The target is a PemK/MazF family toxin from a type II toxin-antitoxin system in Bacilli.

Target sequence: MSSNSQFIGELRTSRFKYFDVKTNKLAFKSRPVLIVGCEKEVGPCDFTVLPVSTISNPANIIPDFDIFISMQEFPTLNLSRDSYCRTSKVSTVHSKDVGTKKIATLKDIYPELYHEIQTKFNLFSNSLF

The site joins two stretches of the target. One runs from Ile67 to Thr76 and includes Glu73, Phe74 and Pro75. The other, mostly helical, runs from Asp108 to Thr119 and mixes the hydrophobic Ile109, Pro111 and Leu113 with the acidic Glu112 and Glu116.

The binder starts as this 118-residue nanobody: EVQLQASGGGLVQPGGSLRLSCAASGITVSKATMSWYRQAPGKQREVVATIASTGVTYYQDSVEGRFTISRDMAKNTVYLQMNSLKPEDTAVYFCNAYALNGKRGFYWGQGTQVTVSS

The predicted pose of the binder on its target:
Amino acid sequence: MSSNSQFIGELRTSRFKYFDVKTNKLAFKSRPVLIVGCEKEVGPCDFTVLPVSTISNPANIIPDFDIFISMQEFPTLNLSRDSYCRTSKVSTVHSKDVGTKKIATLKDIYPELYHEIQTKFNLFSNSLF
Amino acid sequence: EVQLQASGGGLVQPGGSLRLSCAASGITVSKATMSWYRQAPGKQREVVATIASTGVTYYQDSVEGRFTISRDMAKNTVYLQMNSLKPEDTAVYFCNAYALNGKRGFYWGQGTQVTVSS
């Protein structure tokens, strides 16, 4: 039986529910996430994740906490677009909603980028309370 | 002040081998993610092989099993051993370094031409 902690440091897609007011229905969208924590070692659990997404409006970029990840600079992450790791948008997702296909093991192939992300998240967490 | 000097390219027949070298100064290869890229005429530059500071490696599917990236810490040098070369491996090969030196840095070496021709 695999340990949930082996997912920490991986990029994977996760699906998210939202209510689509145009169709008046629950819908799903998928986005890449960096998994940074797990609730427990074995079995279905919640993961703590940071979203990796585009930011179409530059005014929405949060320089203190958003980390730019270009496809050109980080080609082995297999991202389809230039993206930001948004360390202040931390959330939880259930392991059932995380895709079975790994996008990349970011922690292992780009440990310096992983350290950048951890540092920015720590700055964010210290700004709370 | 960071310099990457790539060398070892040349003309080789299909099935042959070459070893590329990338000598680094101004950074320590064991503290960087080091990559080889290639660019063929009329194509975009693409990553071929990467070795992380941890030693974890990545290879493009088309070269896996034929190419090997490695490091010599004493010489501060990264290598790409290219075996079983094919005409489609013909390109200019570049080494690249990604490191944090207070801030994010990306550094490129000059290219070395590899030509695989019968």
């Amino acid at each position: 039986m695999s340990s949930n902690s082996q997912f920490i440091g991986e990029l994977r897609t996760s699906r998210f529910k939202y209510f689509d007011v145009k169709t008046n229905k629950l819908a799903f969208k998928s986005r890449p996430v960096l998994i940074v924590g797990c609730e427990k070692e074995v079995g279905p659990c919640d993961f703590t994740v940071l979203p990796v997404s585009t930011i179409s409006n530059p005014a929405n970029i949060i320089p203190d906490f958003d980390i730019f990840i270009s496809m050109q600079e980080f080609p082995t992450l297999n991202l389809s677009r230039d993206s930001y790791c948004r360390t202040s948008k931390v959330s939880t997702v259930h392991s059932k909603d995380v895709g079975t296909k790994k996008i990349a093991t970011l922690k292992d192939i780009y440990p310096e980028l992983y350290h950048e992300i951890q540092t920015k998240f720590n700055l964010f967490s210290n700004s709370l309370f | 002040e960071v310099q990457l000097q790539a060398s070892g390219g040349g003309l080789v027949q299909p099935g042959g081998s070459l070893r590329l070298s990338c000598a680094a100064s101004g950074i320590t290869v064991s503290k960087a993610t080091m990559s080889w890229y290639r660019q063929a005429p009329g194509k975009q530059r693409e990553v071929v092989a990467t070795i992380a500071s941890t030693g974890v490696t990545y290879y493009q599917d088309s070269v896996e099993g034929r190419f090997t990236i490695s490091r010599d810490m004493a010489k501060n040098t990264v290598y790409l051993q290219m075996n079983s070369l094919k005409p489609e491996d013909t390109a200019v090969y570049f080494c690249n370094a990604y490191a944090l030196n207070g801030k994010r840095g990306f550094y490129w070496g000059q290219g070395t031409q590899v030509t695989v021709s019968s």

Numbering is sequential along each chain and follows no antibody scheme. All structures and outcomes here are computed, and no binding has been measured. Each mutant is built on and compared with the template, meaning the best design so far.

## Mutant 1: T54L

If the binder is given T54L, it will likely bind the target worse. In CDR2, Thr54 hydrogen-bonds to the backbone of target Asp108 and rests against Pro111. Leucine lacks the hydroxyl and needs more room, either of which may explain why the mutant cannot be placed reliably.

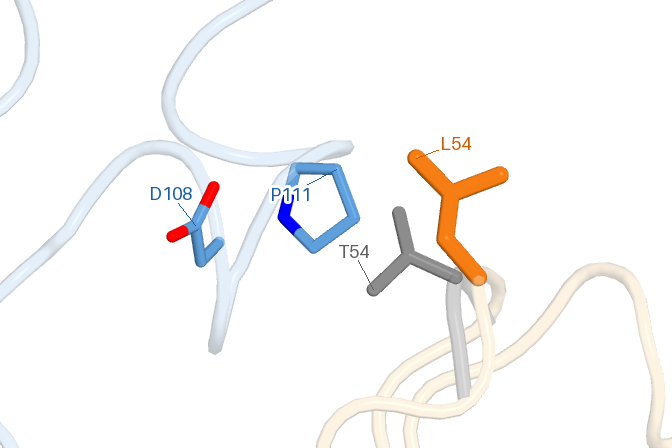
T54L laid onto the template's pose, with the old side chain gray, the new one orange, and target Asp108 and Pro111 blue. Here and below, any dashes link polar atoms that lie close in one sampled model; the discussion ignores those that don't recur across predictions.

## Mutant 2: S53A

Checked in silico, S53A looks like a downgrade. Ser53 in CDR2 hydrogen-bonds to target Glu112, which alanine's methyl group cannot do. The mutant's pose is uncertain, so blaming that bond is an inference.

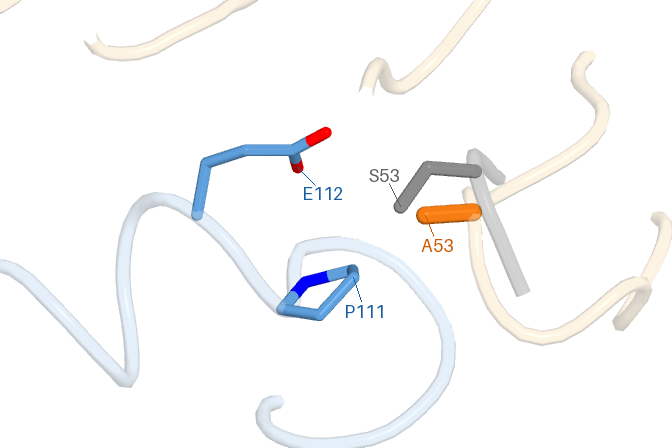
S53A beside target Pro111 and Glu112.

## Mutant 3: F106W

The F106W mutation compromises predicted affinity. Phe106 in CDR3 lies against target Glu73 and Phe74. Tryptophan gives no dependable pose, perhaps because its larger ring system is hard to fit there.

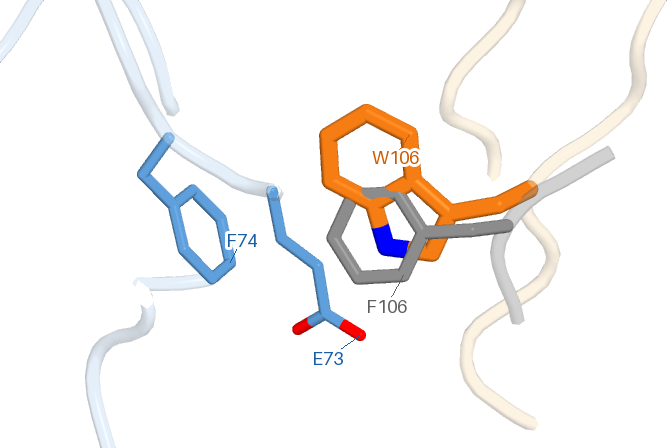
F106W beside target Glu73 and Phe74.

## Mutant 4: S53Q

If the binder takes on S53Q, its engagement with the target will likely be impaired. Glutamine could in principle replace serine's hydrogen bond to target Glu112, yet no clear pose emerges. Together with alanine, this suggests the position needs a donor on a short side chain.

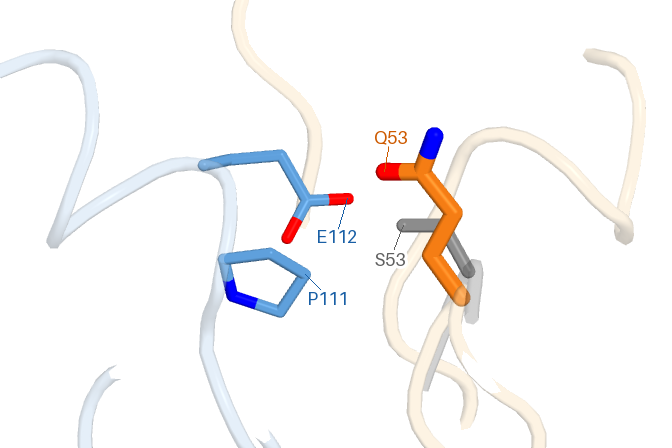
S53Q beside target Pro111 and Glu112.

## Mutant 5: A52M

Judged against the template, A52M confers diminished binding in the model. Ala52 in CDR2 nestles against target Ile109 and Pro111. Methionine is hydrophobic too, but probably too long for the space, and its contacts remain unresolved.

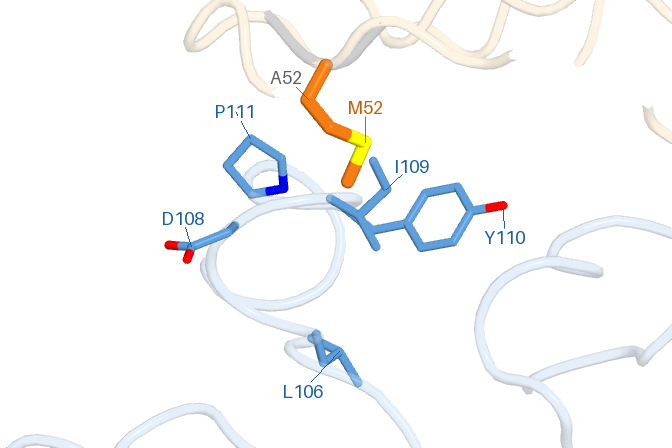
A52M laid onto the template's pose, near target Ile109, Tyr110 and Pro111.

## Mutant 6: F106R

With F106R, the binder is expected to bind worse. Arginine might seem a natural partner for target Glu73, but the model finds no convincing arrangement. Phenylalanine's nonpolar contact with Glu73 and Phe74 may be worth more than a complementary charge.

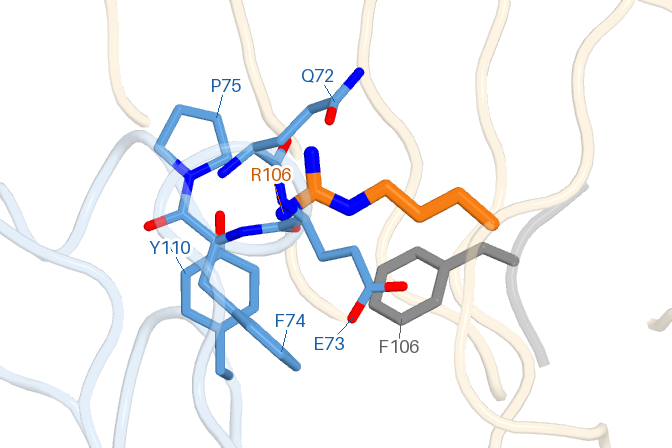
F106R laid onto the template's pose, near target Glu73, Phe74 and Pro75.

## Mutant 7: K31D and T54G

In silico, K31D with T54G looks like a step down. Lys31 in CDR1 only grazes target Glu112, though an aspartate there could repel it. Glycine removes the side chain that meets target Asp108 and Pro111. The pose is unreliable, and neither mutation can be blamed alone.

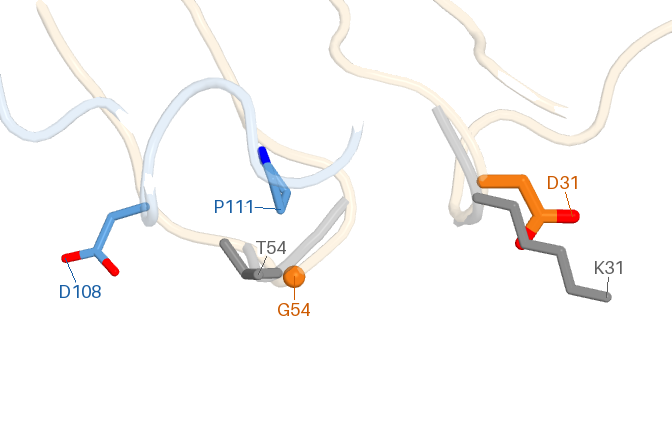
The K31D and T54G mutant, with target Asp108 and Pro111.

## Mutant 8: L100Y

The L100Y mutation boosts predicted affinity. Leu100 in CDR3 touches target Glu112 and Glu116, and tyrosine keeps both while adding His115. Its longer, flat side chain plausibly covers more of the helix. This mutant replaces the starting design as the template.

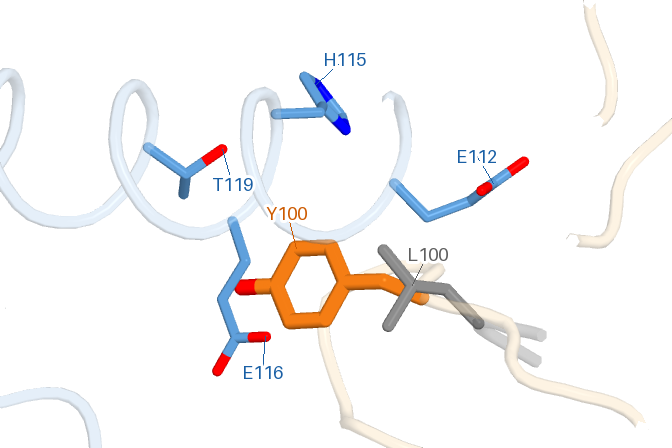
L100Y with target Glu112, His115, Glu116 and Thr119.

## Mutant 9: A52Y and Y58S

If the binder takes on A52Y and Y58S, its engagement will likely be severely impaired. In the template's CDR2, Ala52 meets target Ile109 and Pro111, while Tyr58 covers target Thr76 and Ile109. The mutant has no trustworthy pose. Crowding at 52, lost packing at 58, or both could be responsible.

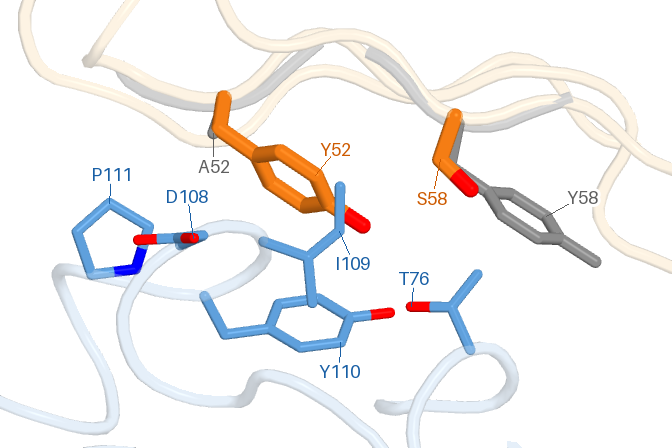
A52Y and Y58S laid onto the template's pose, near target Thr76, Ile109 and Pro111.

## Mutant 10: F106K

Against the template, F106K confers greatly diminished predicted binding. Lysine gives up the ring that meets target Glu73 and Phe74, and the binder's placement becomes uncertain. As with arginine, a flexible cation seems a poor substitute for nonpolar packing.

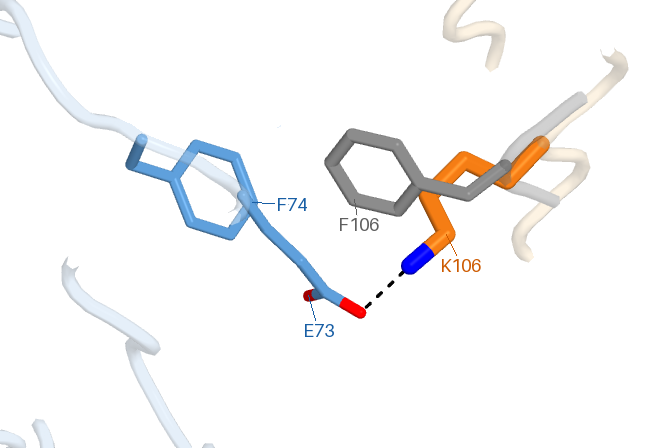
F106K beside target Glu73 and Phe74.

## Mutant 11: T50I

Given T50I, the binder will likely bind far better. Thr50 in CDR2 contacts target Ile109, whereas isoleucine reaches both Ile109 and Thr76, bridging the two stretches of the site. It keeps threonine's branched shape but trades the hydroxyl for hydrocarbon, which probably suits this largely nonpolar patch. T50I joins L100Y in the template.

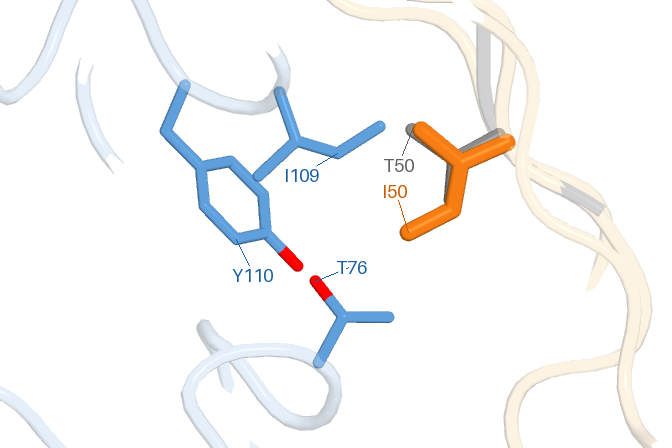
T50I with target Thr76, Ile109 and Tyr110.

## Mutant 12: Y98W

Checked computationally, Y98W looks like a major downgrade. Tyr98 in CDR3 sits against target Phe74, Glu112 and Leu113, and hydrogen-bonds to Glu116 and the Leu113 backbone. Tryptophan keeps the packing but makes neither bond, and binder Arg104 loses contact with target Phe74. The tyrosine hydroxyl appears important, though the added bulk may also hurt.

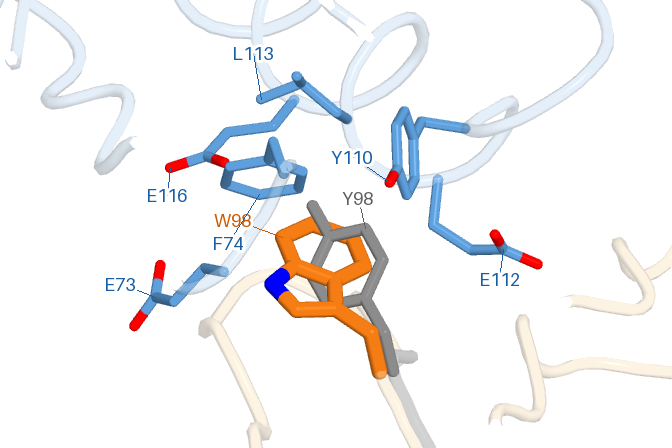
Y98W among target Phe74, Glu112, Leu113 and Glu116.

## Mutant 13: T28S and F106L

Together, T28S and F106L raise predicted affinity. Position 28 in CDR1 makes no lasting target contact before or after. Leu106 stays against target Glu73 but lets go of Phe74.

Elsewhere, binder Tyr37 gains a hydrogen bond to the Glu73 backbone, binder Asn96 also bonds to Glu73, and binder Tyr100 reaches target Thr119. Binder Arg104 loses its salt bridge to Glu73. The smaller leucine may let the interface resettle, but neither mutation is tested alone. Both enter the template.

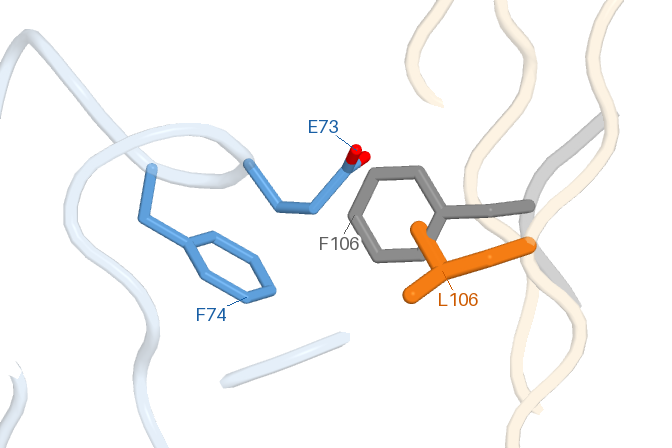
F106L beside target Glu73 and Phe74.

## Mutant 14: Y100I

With Y100I, engagement with the target will likely be much weaker. Binder Tyr100 now spans target Glu112, His115, Glu116 and Thr119. Isoleucine yields no reliable pose, and its short, branched side chain presumably cannot cover that length of helix.

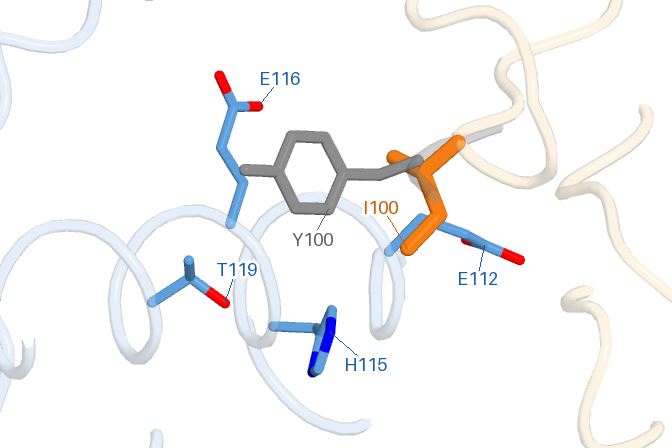
Y100I with target Glu112, His115, Glu116 and Thr119.

## Mutant 15: Y98R

Compared with the template, Y98R sharply diminishes modelled binding. Arginine abandons tyrosine's contacts with target Phe74, Glu112, Leu113 and Glu116, instead touching Tyr110 and hydrogen-bonding to the Glu73 backbone. On the binder, Thr33 and Thr54 gain hydrogen bonds while Tyr37 and Asn96 lose them. The new contacts apparently cannot replace a ring seated between both stretches of the site.

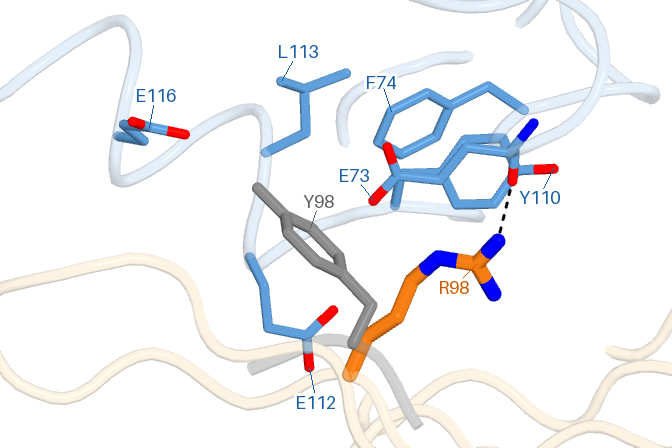
Y98R among target Glu73, Phe74, Tyr110 and Glu116.

## Mutant 16: Y100L

If the binder is given Y100L, it will likely bind far worse. Restoring leucine retains contact with target Glu112, His115 and Glu116 but forfeits Thr119. Binder Asn96 and Trp108 also lose their hydrogen bonds to target Glu73, and binder Arg104 stops packing against target Glu116. Tyrosine may therefore steady the interface beyond its own neighbors.

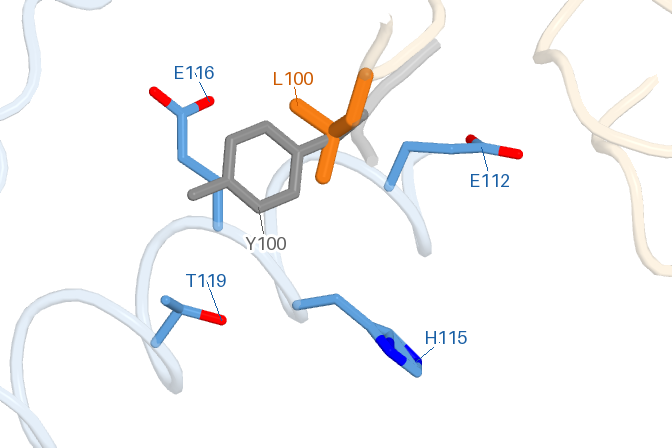
Y100L with target Glu112, His115, Glu116 and Thr119.

## Mutant 17: A32R

In silico, A32R looks like a large step down. This CDR1 position only brushes target Glu112, whether as alanine or arginine. Binder Thr33, Thr54 and Val56 gain contacts, while binder Ala52, Asn96 and Tyr100 lose theirs with target Pro111, Glu73 and Glu112, respectively. This suggests a shifted pose, but the contacts do not explain the size of the drop.

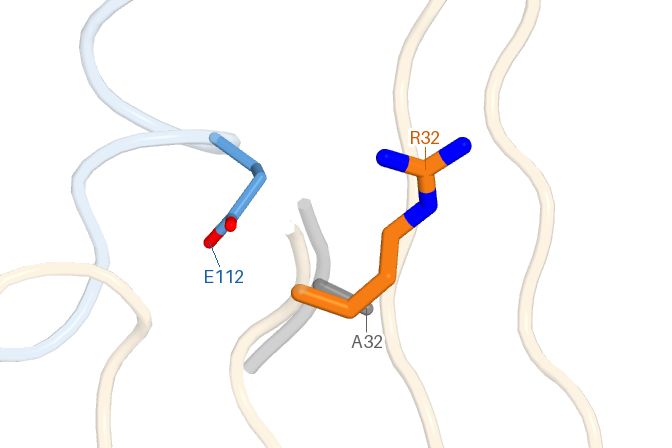
A32R with target Glu112.

## Mutant 18: Y100N

The Y100N mutation badly compromises predicted affinity. Asparagine removes the ring that lies along the target helix from Glu112 to Thr119, leaving the pose unresolved. A small polar residue seems no more able to replace tyrosine than the aliphatic ones.

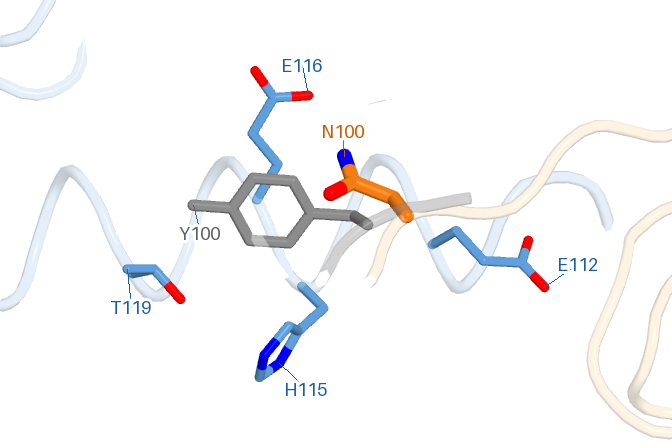
Y100N with target Glu112, His115, Glu116 and Thr119.

## The resulting design

The best design is mutant 13, which carries T28S, T50I, L100Y and F106L. It is predicted to bind far better than the starting nanobody, and its interface is modelled with confidence.

Final sequence: EVQLQASGGGLVQPGGSLRLSCAASGISVSKATMSWYRQAPGKQREVVAIIASTGVTYYQDSVEGRFTISRDMAKNTVYLQMNSLKPEDTAVYFCNAYAYNGKRGLYWGQGTQVTVSS

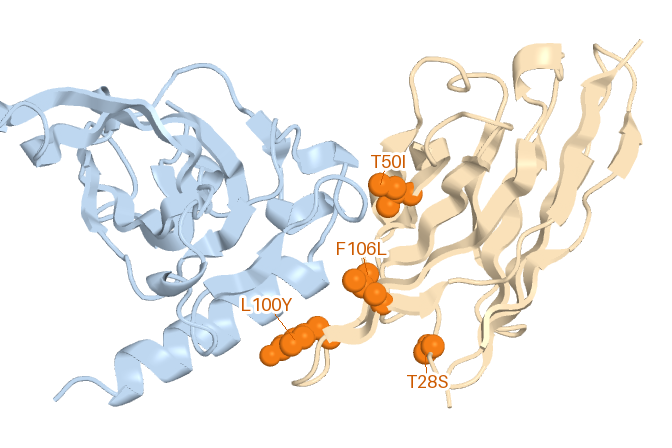
The final complex, with the target pale blue, the binder pale orange, and side chains that differ from the start as orange spheres.

## What the target wants

The predictions favor tyrosines at binder positions 98 and 100. The first packs between target Phe74, Glu112 and Leu113 and hydrogen-bonds to Glu116, while the second follows the helix to Thr119. Binder position 106 does best with a moderately sized hydrophobic residue, with leucine favored when accompanied by T28S.

In CDR2, they favor isoleucine at 50 against target Ile109 and Tyr110, a small alanine at 52, serine at 53 to bond with target Glu112, and threonine at 54 against target Pro111. Binder Thr33, Tyr37, Asn96, Arg104 and Trp108 supply further polar contacts, including a salt bridge from Arg104 to target Glu116, but their individual importance is untested.

The changes to avoid are added bulk at binder positions 52 to 54, tryptophan at 98 or 106, and shorter side chains at 100. Although the site is acidic, positive charges introduced at 32, 98 and 106 all lower predicted binding. The modelled target rewards close packing and well-placed hydroxyl groups more than added charge.